# Reworking a minibinder against a Bacteroidota N-acetyltransferase

The target is an N-acetyltransferase from Bacteroidota, possibly one domain of it.

Target sequence: MQFEELHTDRLILRKLTPEAYDYIFSTMDDAEIMELFGLSIEEQLEKEKNKYINGMTTFSITFANFLLIDRETGKTIGGCGYHTWVPLHRRAEIGYDLKHEEYKRKGLMTEAVAAVLDYGFKRMGLHRVEAIAADYNEPSIRIINKFGFTFEGTLRGHYNVEGVMEDSVMYSLLEHEYKKL

Starting minibinder: MTEKEKQLAEILEYAQKYLDYIRSDKAPPHYKKKSEEELLAIAFQQGMSKYLEKNPEAKLIIF

This is the structural model for those sequences.
């Protein structure tokens, strides 16, 4: 199967679609799936399988996720993409993570976010990109601020984190603000 | 046809092809448990993704 891919200086960003998930989970064994997603333990694999089997969309919400592939090693090092895309309203929430400590603090996620924002505004037709993070997630908030997102407020009691209800901070970036960058 | 109508027509062509697949006996079993409305939504979402893959410089403009 061929994947749509974006290219940056150090990364290949591999787009996953419903067809891609069908191919992956119908043709690959557990070891191949773990390598493709950059997973280290079986718990992570079971979470991916459950997401796929239980459905990854609603009638009005879908996704555009990218695997981050290190160009030098060919290995998947994390993800960046839009896990809550509402096409009718031309908005999506961007999310990202690096799975391995050795890749952090090297500007790789900034590089990935730049490419994914460009894809969202110029290809997906988004007018609004949202970023939500815990208020203590300083690395994520630094990336958000680097791209000129606007702070919109605190979402009180937004997530259950291991039994503790935590607040989130909401940021947004509009299409016309991105094009000026 | 307008630019929007041409784009939507191509998206719907890809959506129909994927819909035929997920309705078939060859599809992963979890599709058999989904409602017709869910299958249509999934097919349309895949159609948009296939459109962008097949048209590398295009922008979605149907909304």
């Amino acid at each position: 199967m061929q994947f749509e891919e974006l290219h940056t200086d150090r990364l290949i960003l591999r787009k996953l679609t419903p067809e891609a998930y069908d191919y992956i989970f119908s043709t690959m064994d557990d070891a191949e799936i773990m390598e493709l997603f950059g997973l280290s333990i079986e718990e992570q694999l079971e979470k991916e399988k459950n997401k796929y089997i239980n459905g990854m969309t609603t009638f009005s919400i879908t996704f555009a996720n990218f695997l981050l592939i290190d160009r030098e090693t060919g290995k998947t090092i994390g993800g960046c993409g839009y896990h809550t895309w509402v096409p009718l309203h031309r908005r999506a929430e961007i999310g990202y993570d690096l799975k391995h400590e050795e890749y952090k603090r090297k500007g790789l996620m900034t590089e990935a976010v730049a490419a994914v924002l460009d894809y969202g505004f110029k290809r997906m037709g988004l007018h609004r990109v949202e970023a939500i993070a815990a208020d203590y997630n300083e690395p994520s908030i630094r990336i958000i601020n680097k791209f000129g997102f606007t702070f919109e407020g605190t979402l009180r009691g937004h997530y259950n984190v291991e039994g503790v209800m935590e607040d989130s901070v909401m940021y947004s970036l509009l299409e016309h603000e991105y094009k000026k960058l | 046809m307008t630019e929007k109508e041409k784009q939507l027509a191509e998206i719907l062509e890809y959506a129909q092809k994927y819909l035929d697949y997920i309705r078939s006996d060859k599809a992963p079993p979890h599709y058999k448990k989904k409602s017709e409305e869910e299958l249509l939504a999934i097919a349309f979402q895949q159609g948009m993704s296939k459109y962008l893959e097949k048209n590398p410089e295009a922008k979605l403009i149907i909304f």

Every structure and binding outcome here is predicted, not measured.

## 1. Tyr21→Arg + Leu60→Val + Phe63→Ile

The binder's Tyr21, in helix 1, grazes target Asp22. In its tail, Leu60 rests on target Trp85 and Met124, and Phe63 on target Pro87, Leu88 and Arg90.

With these substitutions, the binder is predicted to hold the target more firmly, becoming the best design so far. Arg21 forms a salt bridge with target Glu19. Val60 loses Trp85 but keeps Met124 and a backbone hydrogen bond to target Arg123, while Ile63 retains only Leu88. The new charge pair may help, but this mutant cannot apportion credit.

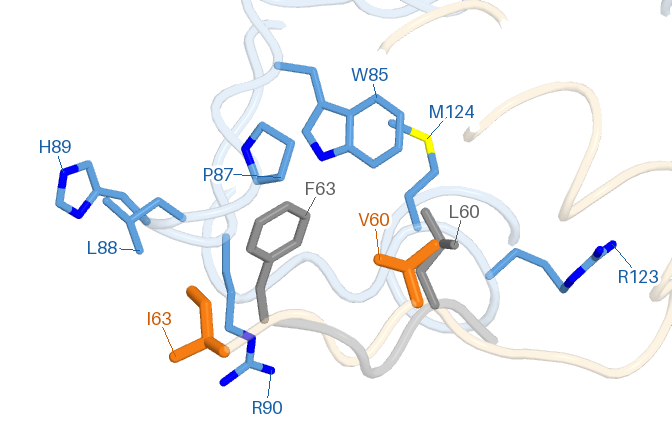
Leu60→Val and Phe63→Ile near target Trp85, Leu88 and Met124, with old side chains gray, new ones orange and target residues blue. These views use one predicted model apiece and draw its polar contacts as dashes; the text follows the consensus of the predictions, so the two can differ.

## 2. Val60→Leu

Binder Val60 lies against target Met124, its backbone bonded to target Arg123.

The modelled interface is much less stable, with no reliable pose, so valine stays. The smaller residue seems to suit this background, though the contacts do not say why: leucine fitted in the starting design.

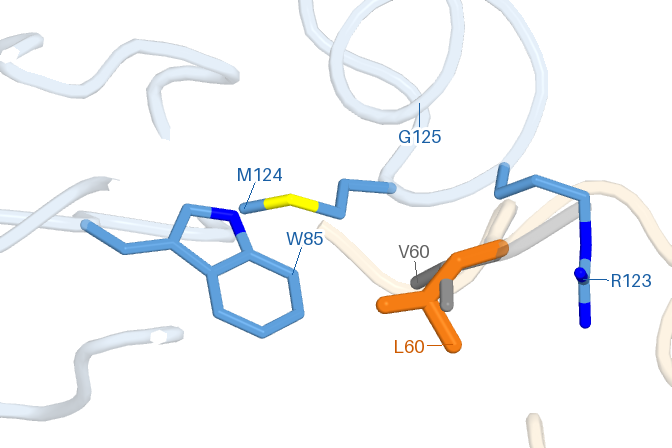
Val60→Leu overlaid on the earlier pose, near target Trp85, Arg123 and Met124.

## 3. Gln45→Met + Asn55→Asp + Pro56→Glu

Binder Gln45, in helix 3, touches target Pro18, Thr62 and Phe63, hydrogen-bonding to the last one's backbone. Binder loop residues Asn55 and Pro56 bond to target Arg123 through their backbones.

Under these substitutions, the interface is expected to become far weaker, and they are dropped. No trustworthy pose emerges. Methionine cannot replace glutamine's amide bonding, and losing proline may loosen the loop, but neither cause is isolated.

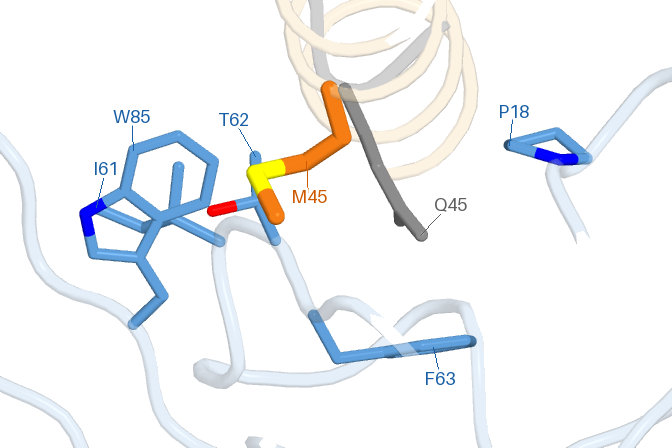
Gln45→Met overlaid on the earlier pose, near target Pro18, Thr62 and Phe63.

## 4. Ala58→Leu

Ala58, in the binder's tail, makes a backbone hydrogen bond to target Arg123.

Computed binding falls far below that of the best design so far, and alanine stays. The binder has no convincing placement. A bulkier side chain might disturb the loop's shape, although the contacts offer no direct explanation.

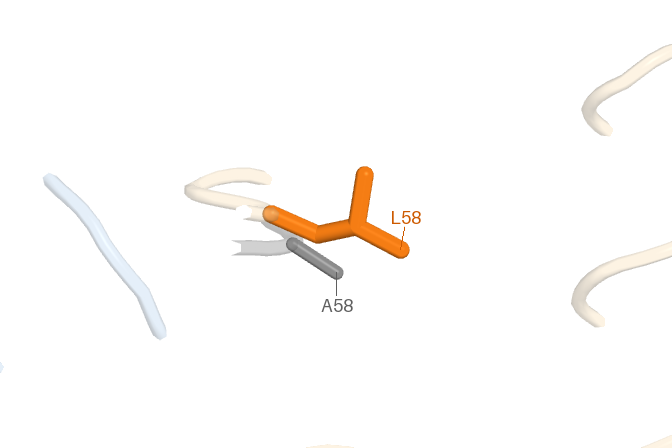
Ala58→Leu overlaid on the earlier pose, with no target residue close enough to draw.

## 5. Lys34→Leu + Glu38→Thr + Ile63→Leu

Binder loop residue Lys34 hydrogen-bonds to the backbone of target Ile53. Binder Glu38, in helix 3, brushes target Thr57 and Thr58, and binder Ile63 meets target Leu88.

This mutant is predicted to grip much less firmly and is set aside. Its pose is unresolved. Leucine cannot supply Lys34's hydrogen bond, but either companion substitution could also be responsible.

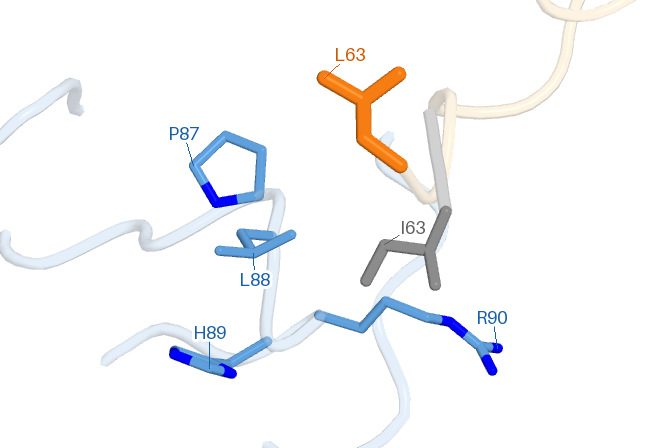
Ile63→Leu overlaid on the earlier pose, near target Pro87, Leu88 and Arg90.

## 6. Lys34→Ala + Phe44→Met + Leu52→Ile

Binder Lys34 reaches target Ile53. In helix 3, Phe44 skims target Pro87, while Leu52 leans on target Arg123 and bonds to it through the backbone.

The predicted interface is far less stable, without a dependable pose, and nothing is kept. Lysine's hydrogen bond is again removed, and isoleucine's branching suits helices less well than leucine's. Either could contribute.

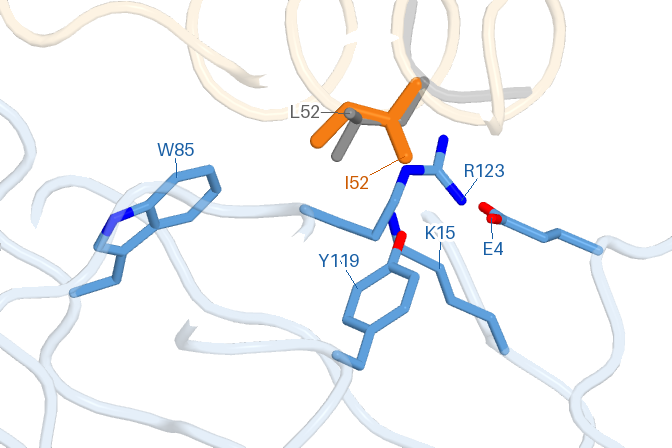
Leu52→Ile overlaid on the earlier pose, near target Tyr119 and Arg123.

## 7. Leu52→Met

Here the binder's Leu52, beside target Arg123, changes alone.

The interface is expected to weaken sharply, so leucine remains. The model cannot settle on a pose. Preserving hydrophobicity is apparently not enough, and methionine's longer, more flexible chain may fit poorly.

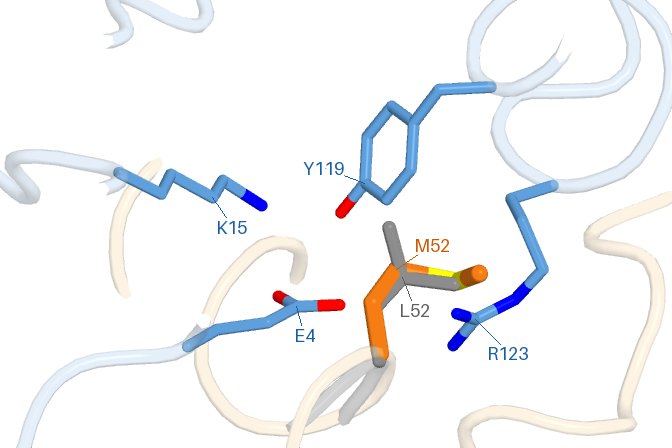
Leu52→Met overlaid on the earlier pose, near target Lys15, Tyr119 and Arg123.

## 8. Leu52→Asp

An acid replaces binder Leu52, whose side chain and backbone both meet target Arg123.

Computed binding is about level with the best design so far, which keeps its place. Asp52 retains the backbone bond, forms salt bridges with target Lys15 and Arg123, hydrogen-bonds to target Tyr119 and touches target Phe63. However, both it and binder Glu53 sit near target Glu4. Repulsion and the cost of shedding water may cancel the gains.

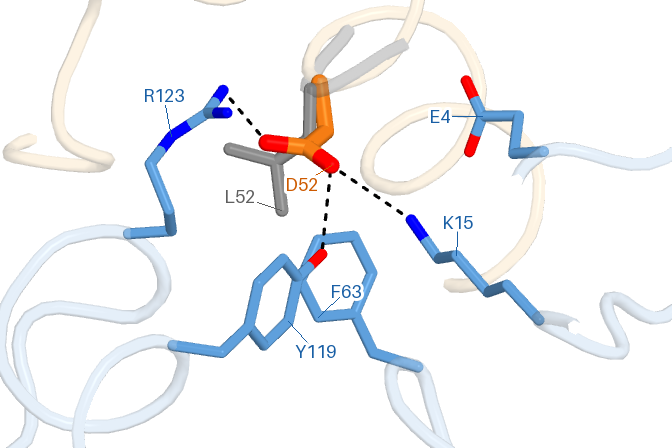
Leu52→Asp among target Glu4, Lys15, Tyr119 and Arg123.

## 9. Gln46→His

Binder Gln46, in helix 3, lies over target Pro18 and Glu19 and hydrogen-bonds to the latter's backbone.

With histidine, the predicted hold is much looser, and the mutant is discarded. No credible pose is found. A rigid ring may be unable to reproduce the reach of glutamine's flexible amide.

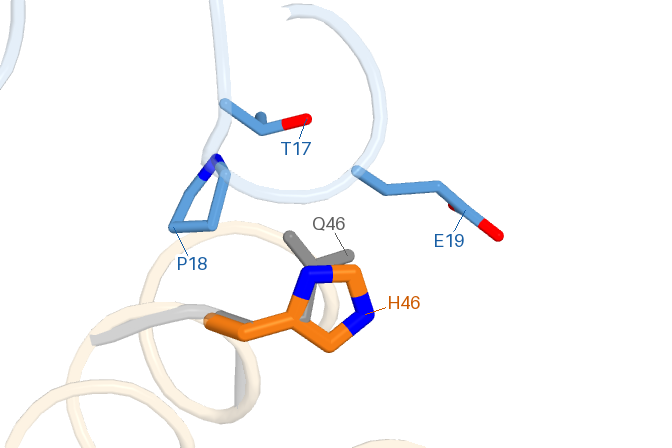
Gln46→His overlaid on the earlier pose, near target Thr17, Pro18 and Glu19.

## 10. Arg21→Leu

Binder Arg21 rests against target Glu19 and forms a salt bridge with it.

The modelled interface is far less stable and its pose uncertain, so arginine stays. Leucine offers the carboxylate neither charge nor a hydrogen bond, suggesting that this position benefits from a polar partner for the acid.

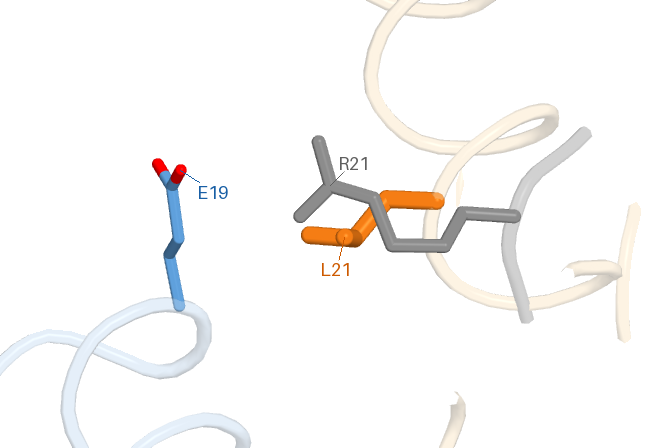
Arg21→Leu beside target Glu19.

## 11. Gln45→Asn

Binder Gln45 contacts target Pro18, Thr62 and Phe63, including the backbone of Phe63.

Under this substitution, the interface is expected to strengthen, giving a new best design so far. Asn45 gives up packing against Phe63 but keeps the backbone bond and the other two contacts. Binder Gln46 also regains a hydrogen bond to target Thr17 that was lost in the first mutant. The shorter amide may let the helix seat better.

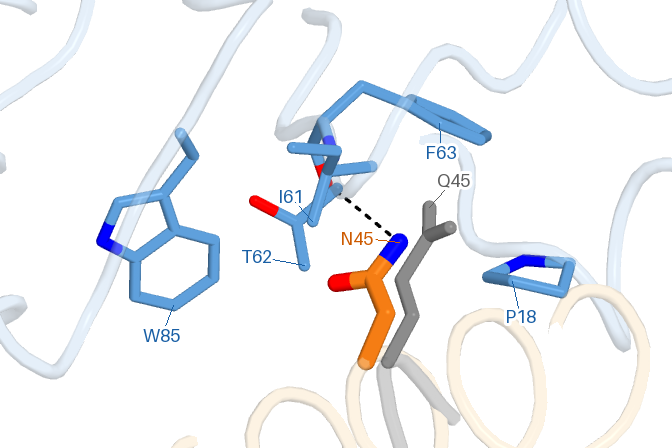
Gln45→Asn near target Pro18, Thr62 and Phe63.

## 12. Lys34→His + Ala41→Phe + Leu52→Arg

Binder Lys34 now only grazes target Ile53, and Ala41, in helix 3, lightly meets target Ile61 and Thr62. Binder Leu52 still adjoins target Arg123.

Computed binding drops steeply, with no reliable pose, and all three are rejected. Phenylalanine may crowd the interface, or arginine may be repelled by target Lys15 and Arg123. These possibilities cannot be separated.

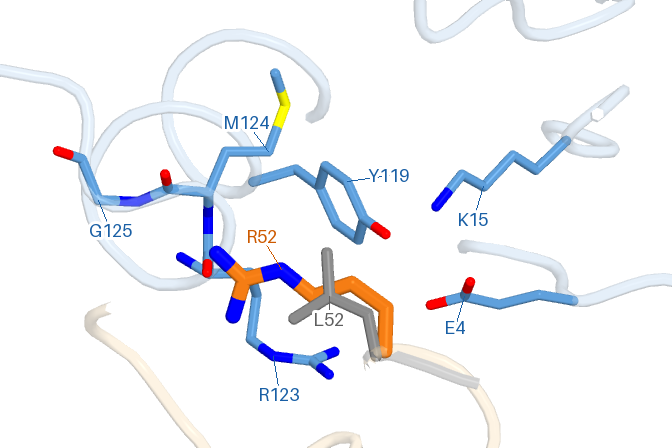
Leu52→Arg overlaid on the earlier pose, near target Glu4, Lys15 and Arg123.

## 13. Ile63→Phe

The binder's last residue, Ile63, makes only faint contact with target Leu88.

With phenylalanine restored, the binder is predicted to hold more firmly and becomes the best design so far. The ring spans target Pro87, Leu88 and Arg90, probably covering a surface that isoleucine cannot. Elsewhere, binder Asn45 gains a hydrogen bond to target Thr62, while binder Gln46 loses one to target Glu19. The first mutant may therefore have improved despite its Ile63.

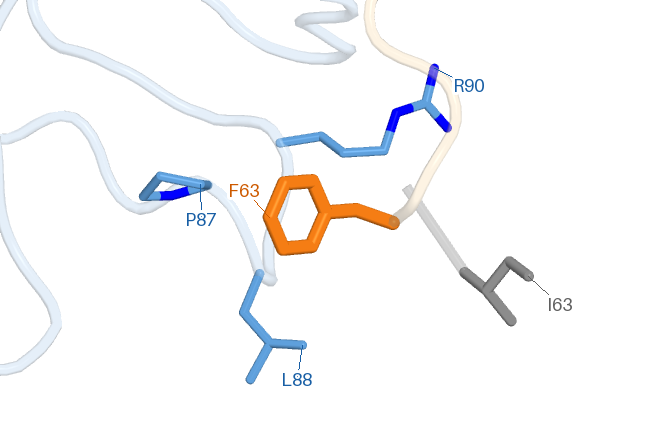
Ile63→Phe against target Pro87, Leu88 and Arg90.

## 14. Tyr18→Arg + Ser49→Ala + Phe63→Ile

Binder Tyr18, in helix 1, covers target Pro18 and Glu19 and hydrogen-bonds to target Asp22. Binder Ser49, in helix 3, touches target Thr17, and binder Phe63 lies on the target's Pro87 patch.

The modelled interface is much less stable, and the mutant is dropped. The binder adopts a different pose: Arg18 forms a salt bridge with Asp22, Ala49 meets target Trp85, and Ile63 scarcely reaches target Leu88. Losing the Phe63 ring probably contributes, and the added salt bridge does not rescue the combination.

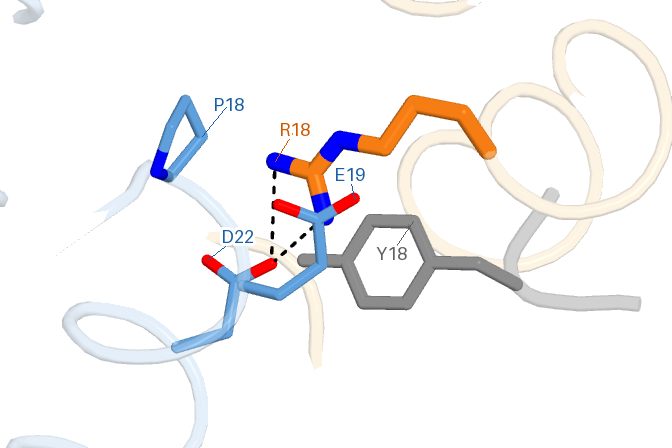
Tyr18→Arg near target Pro18, Glu19 and Asp22.

## 15. Asn45→His + Lys59→Arg + Val60→Leu

Binder Asn45 hydrogen-bonds to target Thr62 and the backbone of target Phe63. Binder Lys59 lies along target Lys122, Arg123 and Gly125 and pairs with target Glu175, while binder Val60 touches target Met124.

The interface is expected to become weaker, so none is carried forward. His45 keeps both hydrogen bonds, and Leu60 reaches target Trp85. Arg59 keeps the salt bridge and bonds to the backbone of target Phe121, but approaches target Arg90. That repulsion could matter, as could Leu60, which was unfavorable alone.

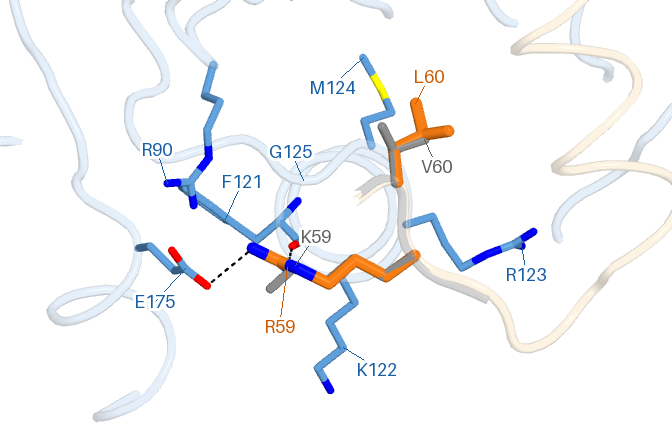
Lys59→Arg and Val60→Leu near target Arg90, Phe121, Met124 and Glu175.

## What the target asks of a binder

The best design overall is mutant 13, carrying Tyr21→Arg + Gln45→Asn + Leu60→Val. It is predicted to bind far better than the start, with a confidently modelled interface.

Final sequence: MTEKEKQLAEILEYAQKYLDRIRSDKAPPHYKKKSEEELLAIAFNQGMSKYLEKNPEAKVIIF

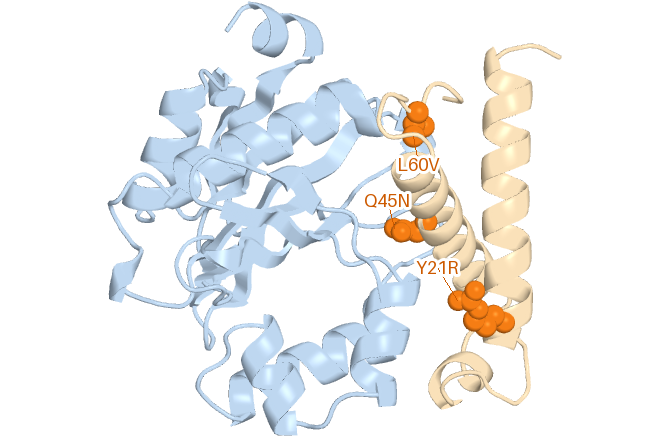
The final complex, with the target pale blue, the binder pale orange and side chains that differ from the start as orange spheres.

Around target Glu19 and Asp22, the predictions favor a positive charge at binder position 21, alongside the hydrogen-bonding Tyr18 and Tyr31, whose individual contributions remain untested. Helix 3 does best with a short amide at 45 for target Thr62 and Phe63, and glutamine at 46 for target Thr17 to Glu19.

Target Arg123 gathers backbone hydrogen bonds from binder positions 52, 55, 56, 58 and 60. Here the predictions favor leucine or aspartate at 52 and small side chains at 58 and 60. Binder Lys59 supplies a charge partner for target Glu175, and an aromatic ring at binder position 63 covers target Pro87, Leu88 and Arg90.

The predictions argue against leucine at binder positions 21, 58 and 60, histidine at 46, methionine at 52 and isoleucine at 63. They also warn against trusting an extra salt bridge without checking nearby like charges and the overall pose.